# Mutating an antibody Fv against ribosomal protein uS17

The target is bacterial uS17, a protein of the small ribosomal subunit: MSEEVSNTTTAPERERNLRKTRVGEVVSSAMDKTIVVRTVTRVPHPKFGKITKMVKKFYVHDEKNEAKVGDRVSIAETRPLSRLKRWRLVEILKH

The starting binder is an antibody Fv: VH: QITLKESGPTLVKPTQTLTLTCTFSGFSLSTSDIFLSWIRQPPGKALEWLASIGWDDGEYNNPSLKSRLTVTKDTSKNQVVLTMTNMDPVDTATYYCAREIWVGGSHLIVDVWGQGTLVTVSS VL: DIQMTQSPSSLSTSVGDRVTITCRASQGILDFLAWYQQKPGKAPKLLIYAADTLQSGVASRFSGSGSGTDFTFTISSLQPEDVATYFCQQNFDEVTTFGQGTKLEIK

Predicted starting complex, target first:
Amino acid sequence: MSEEVSNTTTAPERERNLRKTRVGEVVSSAMDKTIVVRTVTRVPHPKFGKITKMVKKFYVHDEKNEAKVGDRVSIAETRPLSRLKRWRLVEILKH
Amino acid sequence: QITLKESGPTLVKPTQTLTLTCTFSGFSLSTSDIFLSWIRQPPGKALEWLASIGWDDGEYNNPSLKSRLTVTKDTSKNQVVLTMTNMDPVDTATYYCAREIWVGGSHLIVDVWGQGTLVTVSS
Amino acid sequence: DIQMTQSPSSLSTSVGDRVTITCRASQGILDFLAWYQQKPGKAPKLLIYAADTLQSGVASRFSGSGSGTDFTFTISSLQPEDVATYFCQQNFDEVTTFGQGTKLEIK
Repeated sequence: MSEEVSNTTTAPERERNLRKTRVGEVVSSAMDKTIVVRTVTRVPHPKFGKITKMVKKFYVHDEKNEAKVGDRVSIAETRPLSRLKRWRLVEILKH
Repeated sequence: QITLKESGPTLVKPTQTLTLTCTFSGFSLSTSDIFLSWIRQPPGKALEWLASIGWDDGEYNNPSLKSRLTVTKDTSKNQVVLTMTNMDPVDTATYYCAREIWVGGSHLIVDVWGQGTLVTVSS
Repeated sequence: DIQMTQSPSSLSTSVGDRVTITCRASQGILDFLAWYQQKPGKAPKLLIYAADTLQSGVASRFSGSGSGTDFTFTISSLQPEDVATYFCQQNFDEVTTFGQGTKLEIK
């Protein structure tokens, strides 16, 4: 669930949740219920202004062990599930 | 600018409980990309990760020692406390407090270490 | 747990020589490997992370390579201040583990 940045807790017991999503490629599925997803983002270089690639890797929870190396996936930020896992699998994209 | 300092007893008898405090400055544990970790090194042996704690309420303990370890934090005092029960002479080691950070979101690394405190367990 | 095995356990060589230390993981860890230098009586210092990325402020004579299970740490030209024990660390698995160390001395 995505919510606006400025939201506040206004209802009893409602959990405030800021969810970010990313799209990337699965580069490891060797661990049980855990995949490693690589994202590539093009950003301006802070000094030179030229476009550069920024590569990040995320530890992603895959409850059903359904994603495989090479899959394109959508992932979402979640509560920490372990020391390394801060993301969960949302869906495996068709191609 | 960033400092970590371990404090606590240097001599402990077998079966006693060890309590070590890490006092840190120059950063906050409320940031989701930072952990404070306890790592020990027995004399002449490899480093061993004990436990980590960060902005969330979760303890992340080495499973081989999980029943003996408790890590708590007091962010108002910039302190993290390690408690390790039922000490044995094999637990003699230098105990380090260390900061782990995510670099670029990709790798968790230990970028700052405390000076360490030697804890000797002997009868 | 992922075991990290270093080779050699000790090494004695001359100033100016090329030094090579290897680290082998018991299973694939991609590039989630770091190298540390520890001088006697001091805490480890991070030299290299992500297998081949030099930490800021670390001399360029230090380098690393490898991925998967086999990793190499190199000092291109040994200096007197490089006498230390060197450790690798995997931080791929939830339980991070360290190599047993390689003690480097000058003969």

The site combines strand residues, including V36 and V55 to Y59, with loop residues, including M31, P80 and S82 to R86. Target residues carry no prefix, while H: and L: mark the binder's heavy and light chains, each numbered sequentially.

At the start, R83 forms a salt bridge with H:E100, hydrogen-bonds with L:N91 and lies against H:F35, H:W49, H:Y60 and H:L108. L:E94 hydrogen-bonds to the same loop, and L:D31 pairs with K57.

Each design is made from, and compared with, the best so far, called the template. All structures and effects come from computational prediction, not measurement.

## 1. H:F35->D and L:N91->L

The H:F35->D, L:N91->L variant is predicted to lose affinity for the target. In the template, the phenylalanine rests against R83 and the asparagine hydrogen-bonds to it. The variant cannot be placed reliably, and the loss of either the ring or the polar amide could be responsible.

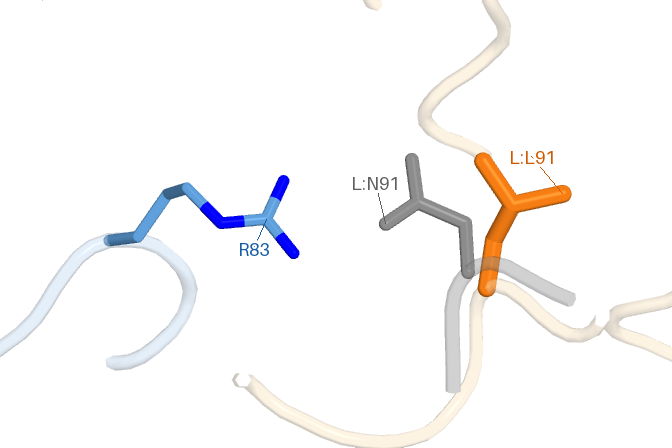
L:N91->L beside R83, with the old side chain gray, the new one orange and the target blue. Throughout, dashed lines are the polar contacts of just the one model drawn; the text counts only contacts that most of the models share.

## 2. H:D56->K

H:D56->K is expected to weaken binding. This CDR-H2 aspartate touches P80, while the lysine's position is uncertain. A positive charge is plausibly unwelcome beside a loop rich in arginine.

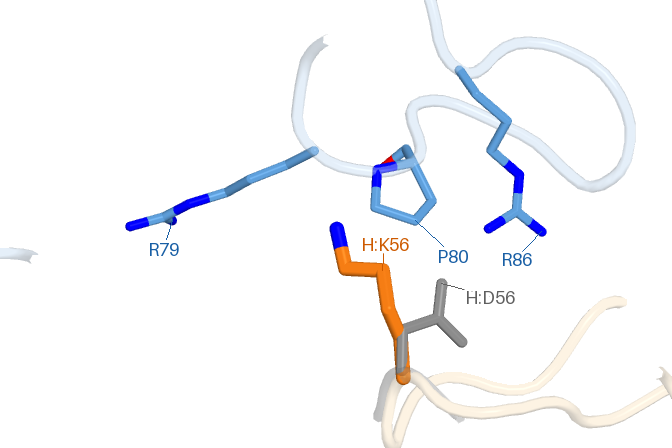
H:D56->K with R79, P80 and R86, the variant overlaid on the template's pose.

## 3. L:T96->P

L:T96->P seems to leave predicted affinity roughly intact. In CDR-L3, threonine only grazes R83, whereas proline packs against it. The pose shifts: H:Y60 gains a hydrogen bond to the R83 backbone and the H:S106 backbone gains one to E77, but the L:E94 backbone loses its bond to R83. These changes may cancel, and the template stays.

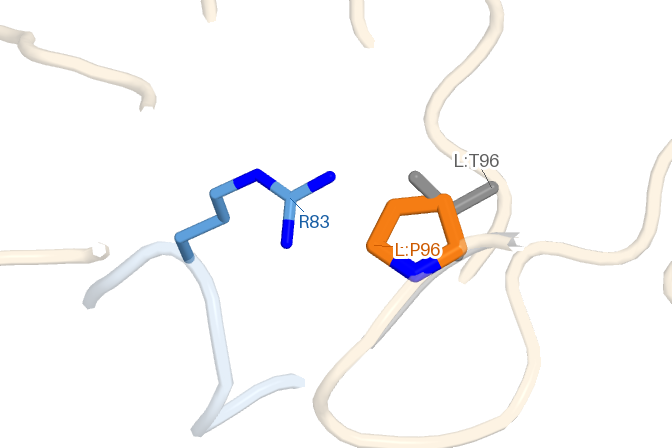
L:T96->P with R83, the old binder overlaid on the new pose.

## 4. H:Y60->P

The H:Y60->P variant is predicted to lose affinity. The CDR-H2 tyrosine lies against S82 and R83, and no dependable complex emerges with proline. Proline removes the aromatic surface and may also distort the backbone.

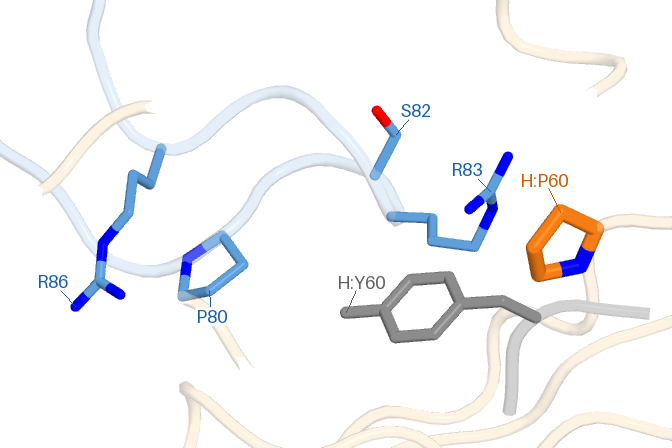
H:Y60->P with P80, S82, R83 and R86.

## 5. H:D56->Y and H:E100->R

Together, H:D56->Y and H:E100->R are expected to weaken binding. They replace a P80 contact and the CDR-H3 salt bridge to R83, and the new contacts are unresolved. Repulsion between two arginines is a likely cause, although neither mutation is tested alone.

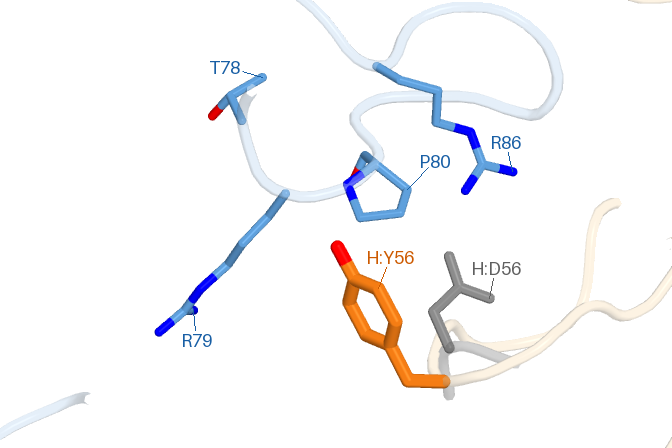
H:D56->Y with T78, R79, P80 and R86, the variant overlaid on the template's pose.

## 6. H:G105->I and L:N91->E

Combining H:G105->I with L:N91->E seems to diminish predicted affinity. In the template, the CDR-H3 glycine brushes K57 and the asparagine bonds to R83, but the variant has no trustworthy placement. Glutamate could in principle pair with arginine, so it may fit poorly here, or isoleucine may crowd the target strand.

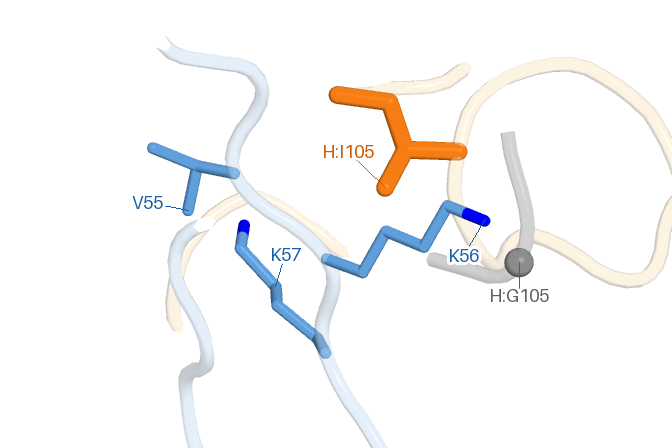
H:G105->I with V55, K56 and K57.

## 7. H:S52->E

The H:S52->E variant is computed to lose affinity. The small CDR-H2 serine sits at the edge of R83, and where glutamate would lie is unclear. R83 already has an acidic partner, and there may be no room for another.

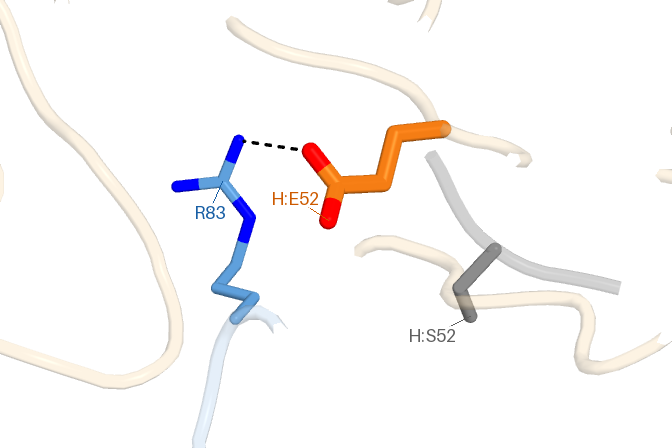
H:S52->E with R83.

## 8. L:N91->W

L:N91->W is expected to weaken binding. The CDR-L3 amide that bonds to R83 gives way to a bulky ring, and the model settles on no clear arrangement. Leucine and glutamate also appear here in weaker designs, which is consistent with a preference for a compact, neutral, polar residue.

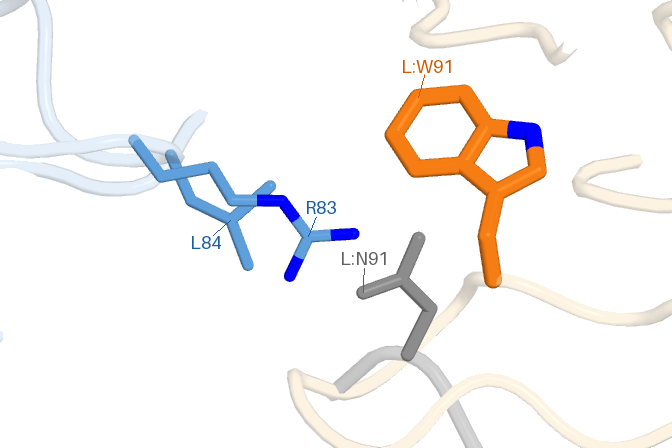
L:N91->W with R83 and L84.

## 9. H:W55->Y

H:W55->Y seems to enhance predicted affinity greatly. The CDR-H2 tryptophan only skims P80 and R86, whereas tyrosine packs against P80. Elsewhere, L:L30 gains contact with V36. Aromatic rings pair well with proline, and the smaller ring may let the Fv settle closer. This design becomes the template.

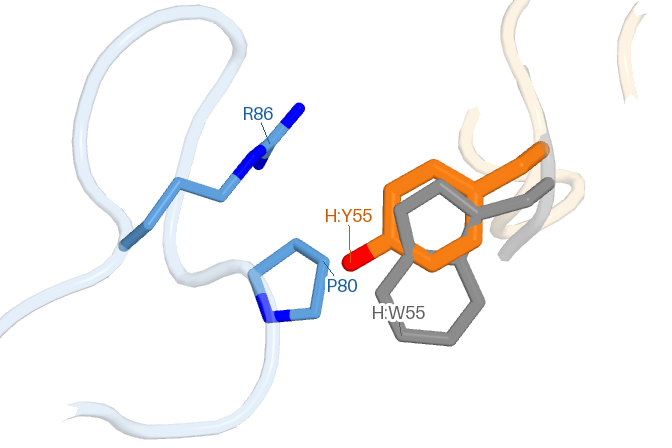
H:W55->Y with P80 and R86.

## 10. L:E94->Y

The L:E94->Y variant is predicted to lose much of its affinity. This CDR-L3 glutamate hydrogen-bonds to S82 and to the backbone of R83 and L84. It also packs against the latter two, and its own backbone bonds to R83. The variant cannot be positioned with confidence, and tyrosine probably cannot reproduce the carboxylate's hold on the loop.

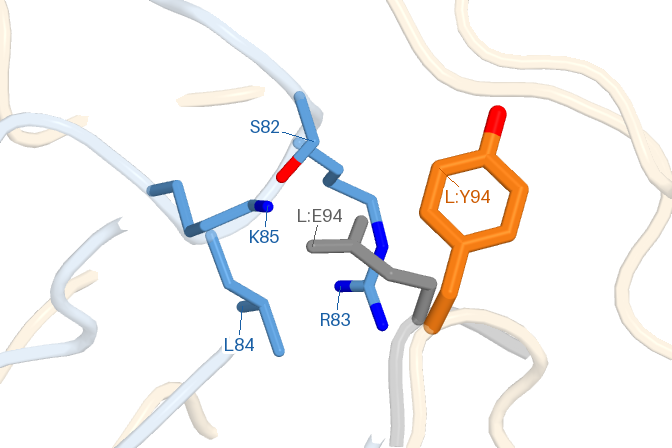
L:E94->Y with S82, R83, L84 and K85, the variant overlaid on the template's pose.

## 11. H:W102->F and L:D93->T

H:W102->F with L:D93->T is expected to improve binding. In CDR-H3, phenylalanine keeps tryptophan's contact with L84 and adds R86. In CDR-L3, the aspartate's backbone bond to R83 gives way to glancing threonine contacts with Y59, R83 and L84.

H:F35 gains packing against R86 and H:L108 regains it against R83, while L:F32 leaves Y59 and L:N91 loses its bond to R83. Closer packing around the loop may outweigh these losses, but the credit cannot be divided. Both mutations enter the template.

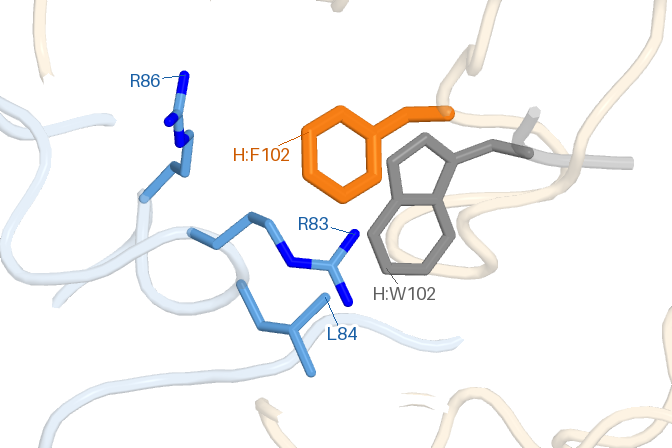
H:W102->F with R83, L84 and R86.

## 12. H:L108->W and L:T93->M

Pairing H:L108->W with L:T93->M seems to diminish predicted affinity sharply. The CDR-H3 leucine nestles against R83 and L84, while the threonine makes only marginal contacts. Neither replacement can be located reliably. Tryptophan may overfill the leucine's space, though methionine could also contribute.

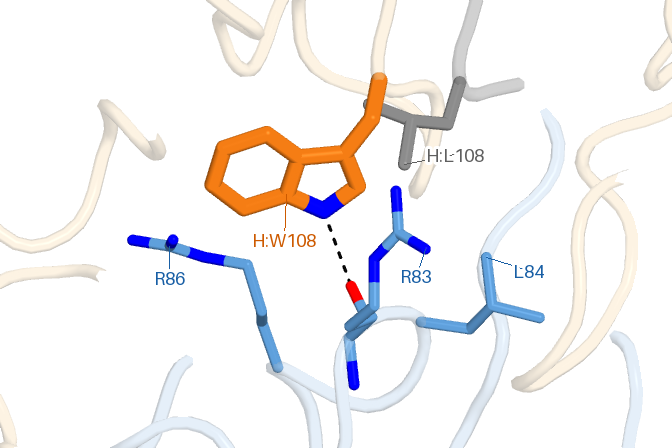
H:L108->W with R83, L84 and R86.

## 13. H:F102->I

The H:F102->I variant is predicted to lose a great deal of affinity. Phenylalanine packs against L84 and R86, but isoleucine hardly reaches R83 and R86. L:D31 also stops packing against K57, although L:E94 gains packing against S82. Since tryptophan and phenylalanine both engage L84, this position appears to need an aromatic ring's reach and flat face as well as hydrophobicity.

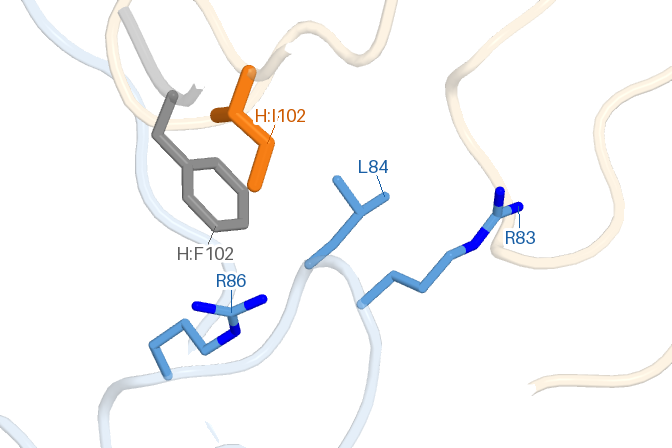
H:F102->I with R83, L84 and R86.

## 14. H:Y55->F and L:E94->M

H:Y55->F plus L:E94->M is expected to weaken binding greatly. Without its hydroxyl, the ring leaves P80 and just brushes R86. Methionine keeps the bond from its own backbone to R83 but loses glutamate's other hydrogen bonds and packing. That agrees with the carboxylate's inferred role in design 10, though the lost P80 contact may matter too.

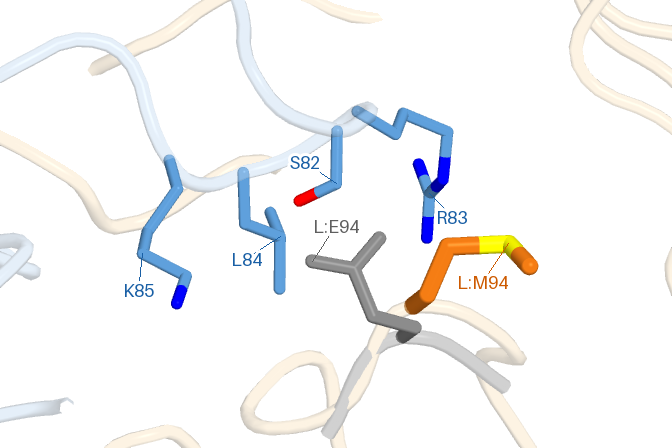
L:E94->M with S82, R83, L84 and K85.

## 15. H:G104->L

H:G104->L seems to enhance predicted affinity. Glycine and leucine make the same backbone-to-backbone hydrogen bond with K57, and elsewhere L:N91 recovers its bond to R83. The new side chain adds no contact that explains the gain, but it may steady CDR-H3 by replacing a flexible glycine. The mutation is carried forward.

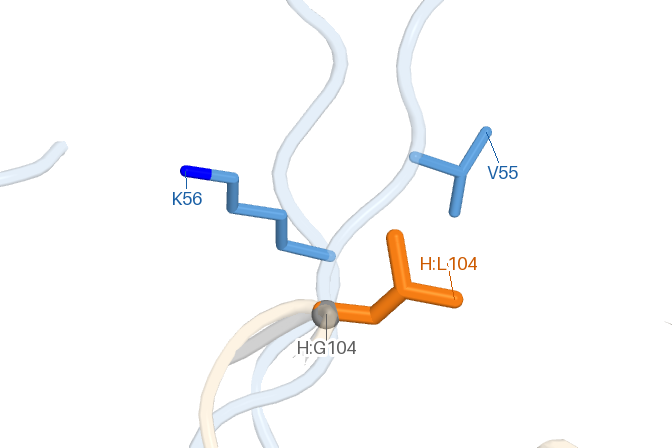
H:G104->L with V55 and K56.

## 16. L:T96->P

On the updated template, the L:T96->P variant is predicted to keep about the same affinity. As in design 3, proline turns a faint contact with R83 into packing, with no evident benefit. Threonine is retained.

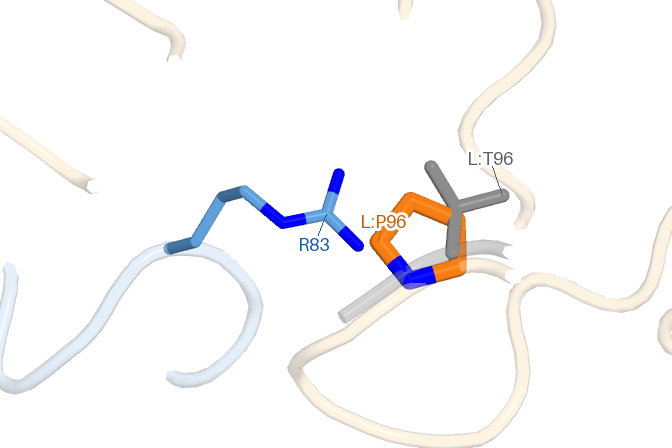
L:T96->P with R83.

## The best design and what the predictions favor

Design 15 is the best overall, with a confidently modelled interface and far stronger predicted binding than the start. It carries H:W55->Y, H:W102->F, H:G104->L and L:D93->T.

Its sequence is: VH: QITLKESGPTLVKPTQTLTLTCTFSGFSLSTSDIFLSWIRQPPGKALEWLASIGYDDGEYNNPSLKSRLTVTKDTSKNQVVLTMTNMDPVDTATYYCAREIFVLGSHLIVDVWGQGTLVTVSS VL: DIQMTQSPSSLSTSVGDRVTITCRASQGILDFLAWYQQKPGKAPKLLIYAADTLQSGVASRFSGSGSGTDFTFTISSLQPEDVATYFCQQNFTEVTTFGQGTKLEIK

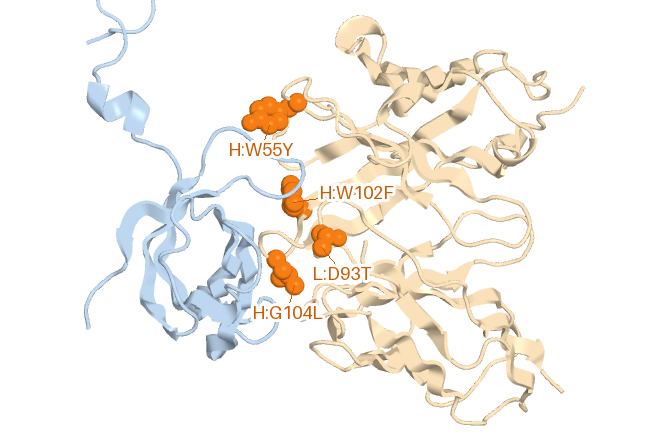
The final complex, with the target pale blue, the binder pale orange and the side chains that differ from the start as orange spheres.

The predictions favor a binder that surrounds R83 with an acid at H:E100, a small amide at L:N91, aromatic rings at H:F35, H:W49 and H:Y60, and a medium-sized aliphatic residue at H:L108. Along the rest of that loop, they favor a carboxylate at L:E94 for S82 and the adjoining backbone, tyrosine at H:Y55 and aspartate at H:D56 against P80, and an aromatic ring at H:F102 against L84 and R86.

On the strands, H:L104 and H:S106 pair with the K57 backbone, and leucine is preferred to glycine at the former. The acidic L:D31 complements the charge of K57, while the hydrophobic L:L30, L:F32 and L:F92 cover V36 and nearby M31.

The predictions disfavor lysine at H:D56, proline at H:Y60, isoleucine at H:F102, a bulky ring at L:N91 and loss of the L:E94 carboxylate. Charge reversal at H:E100 and extra bulk at H:L108 also look unfavorable, though only on evidence from paired mutations. Adding an acid near R83, as at H:S52, or more packing against it, as at L:T96, is not enough to raise predicted affinity.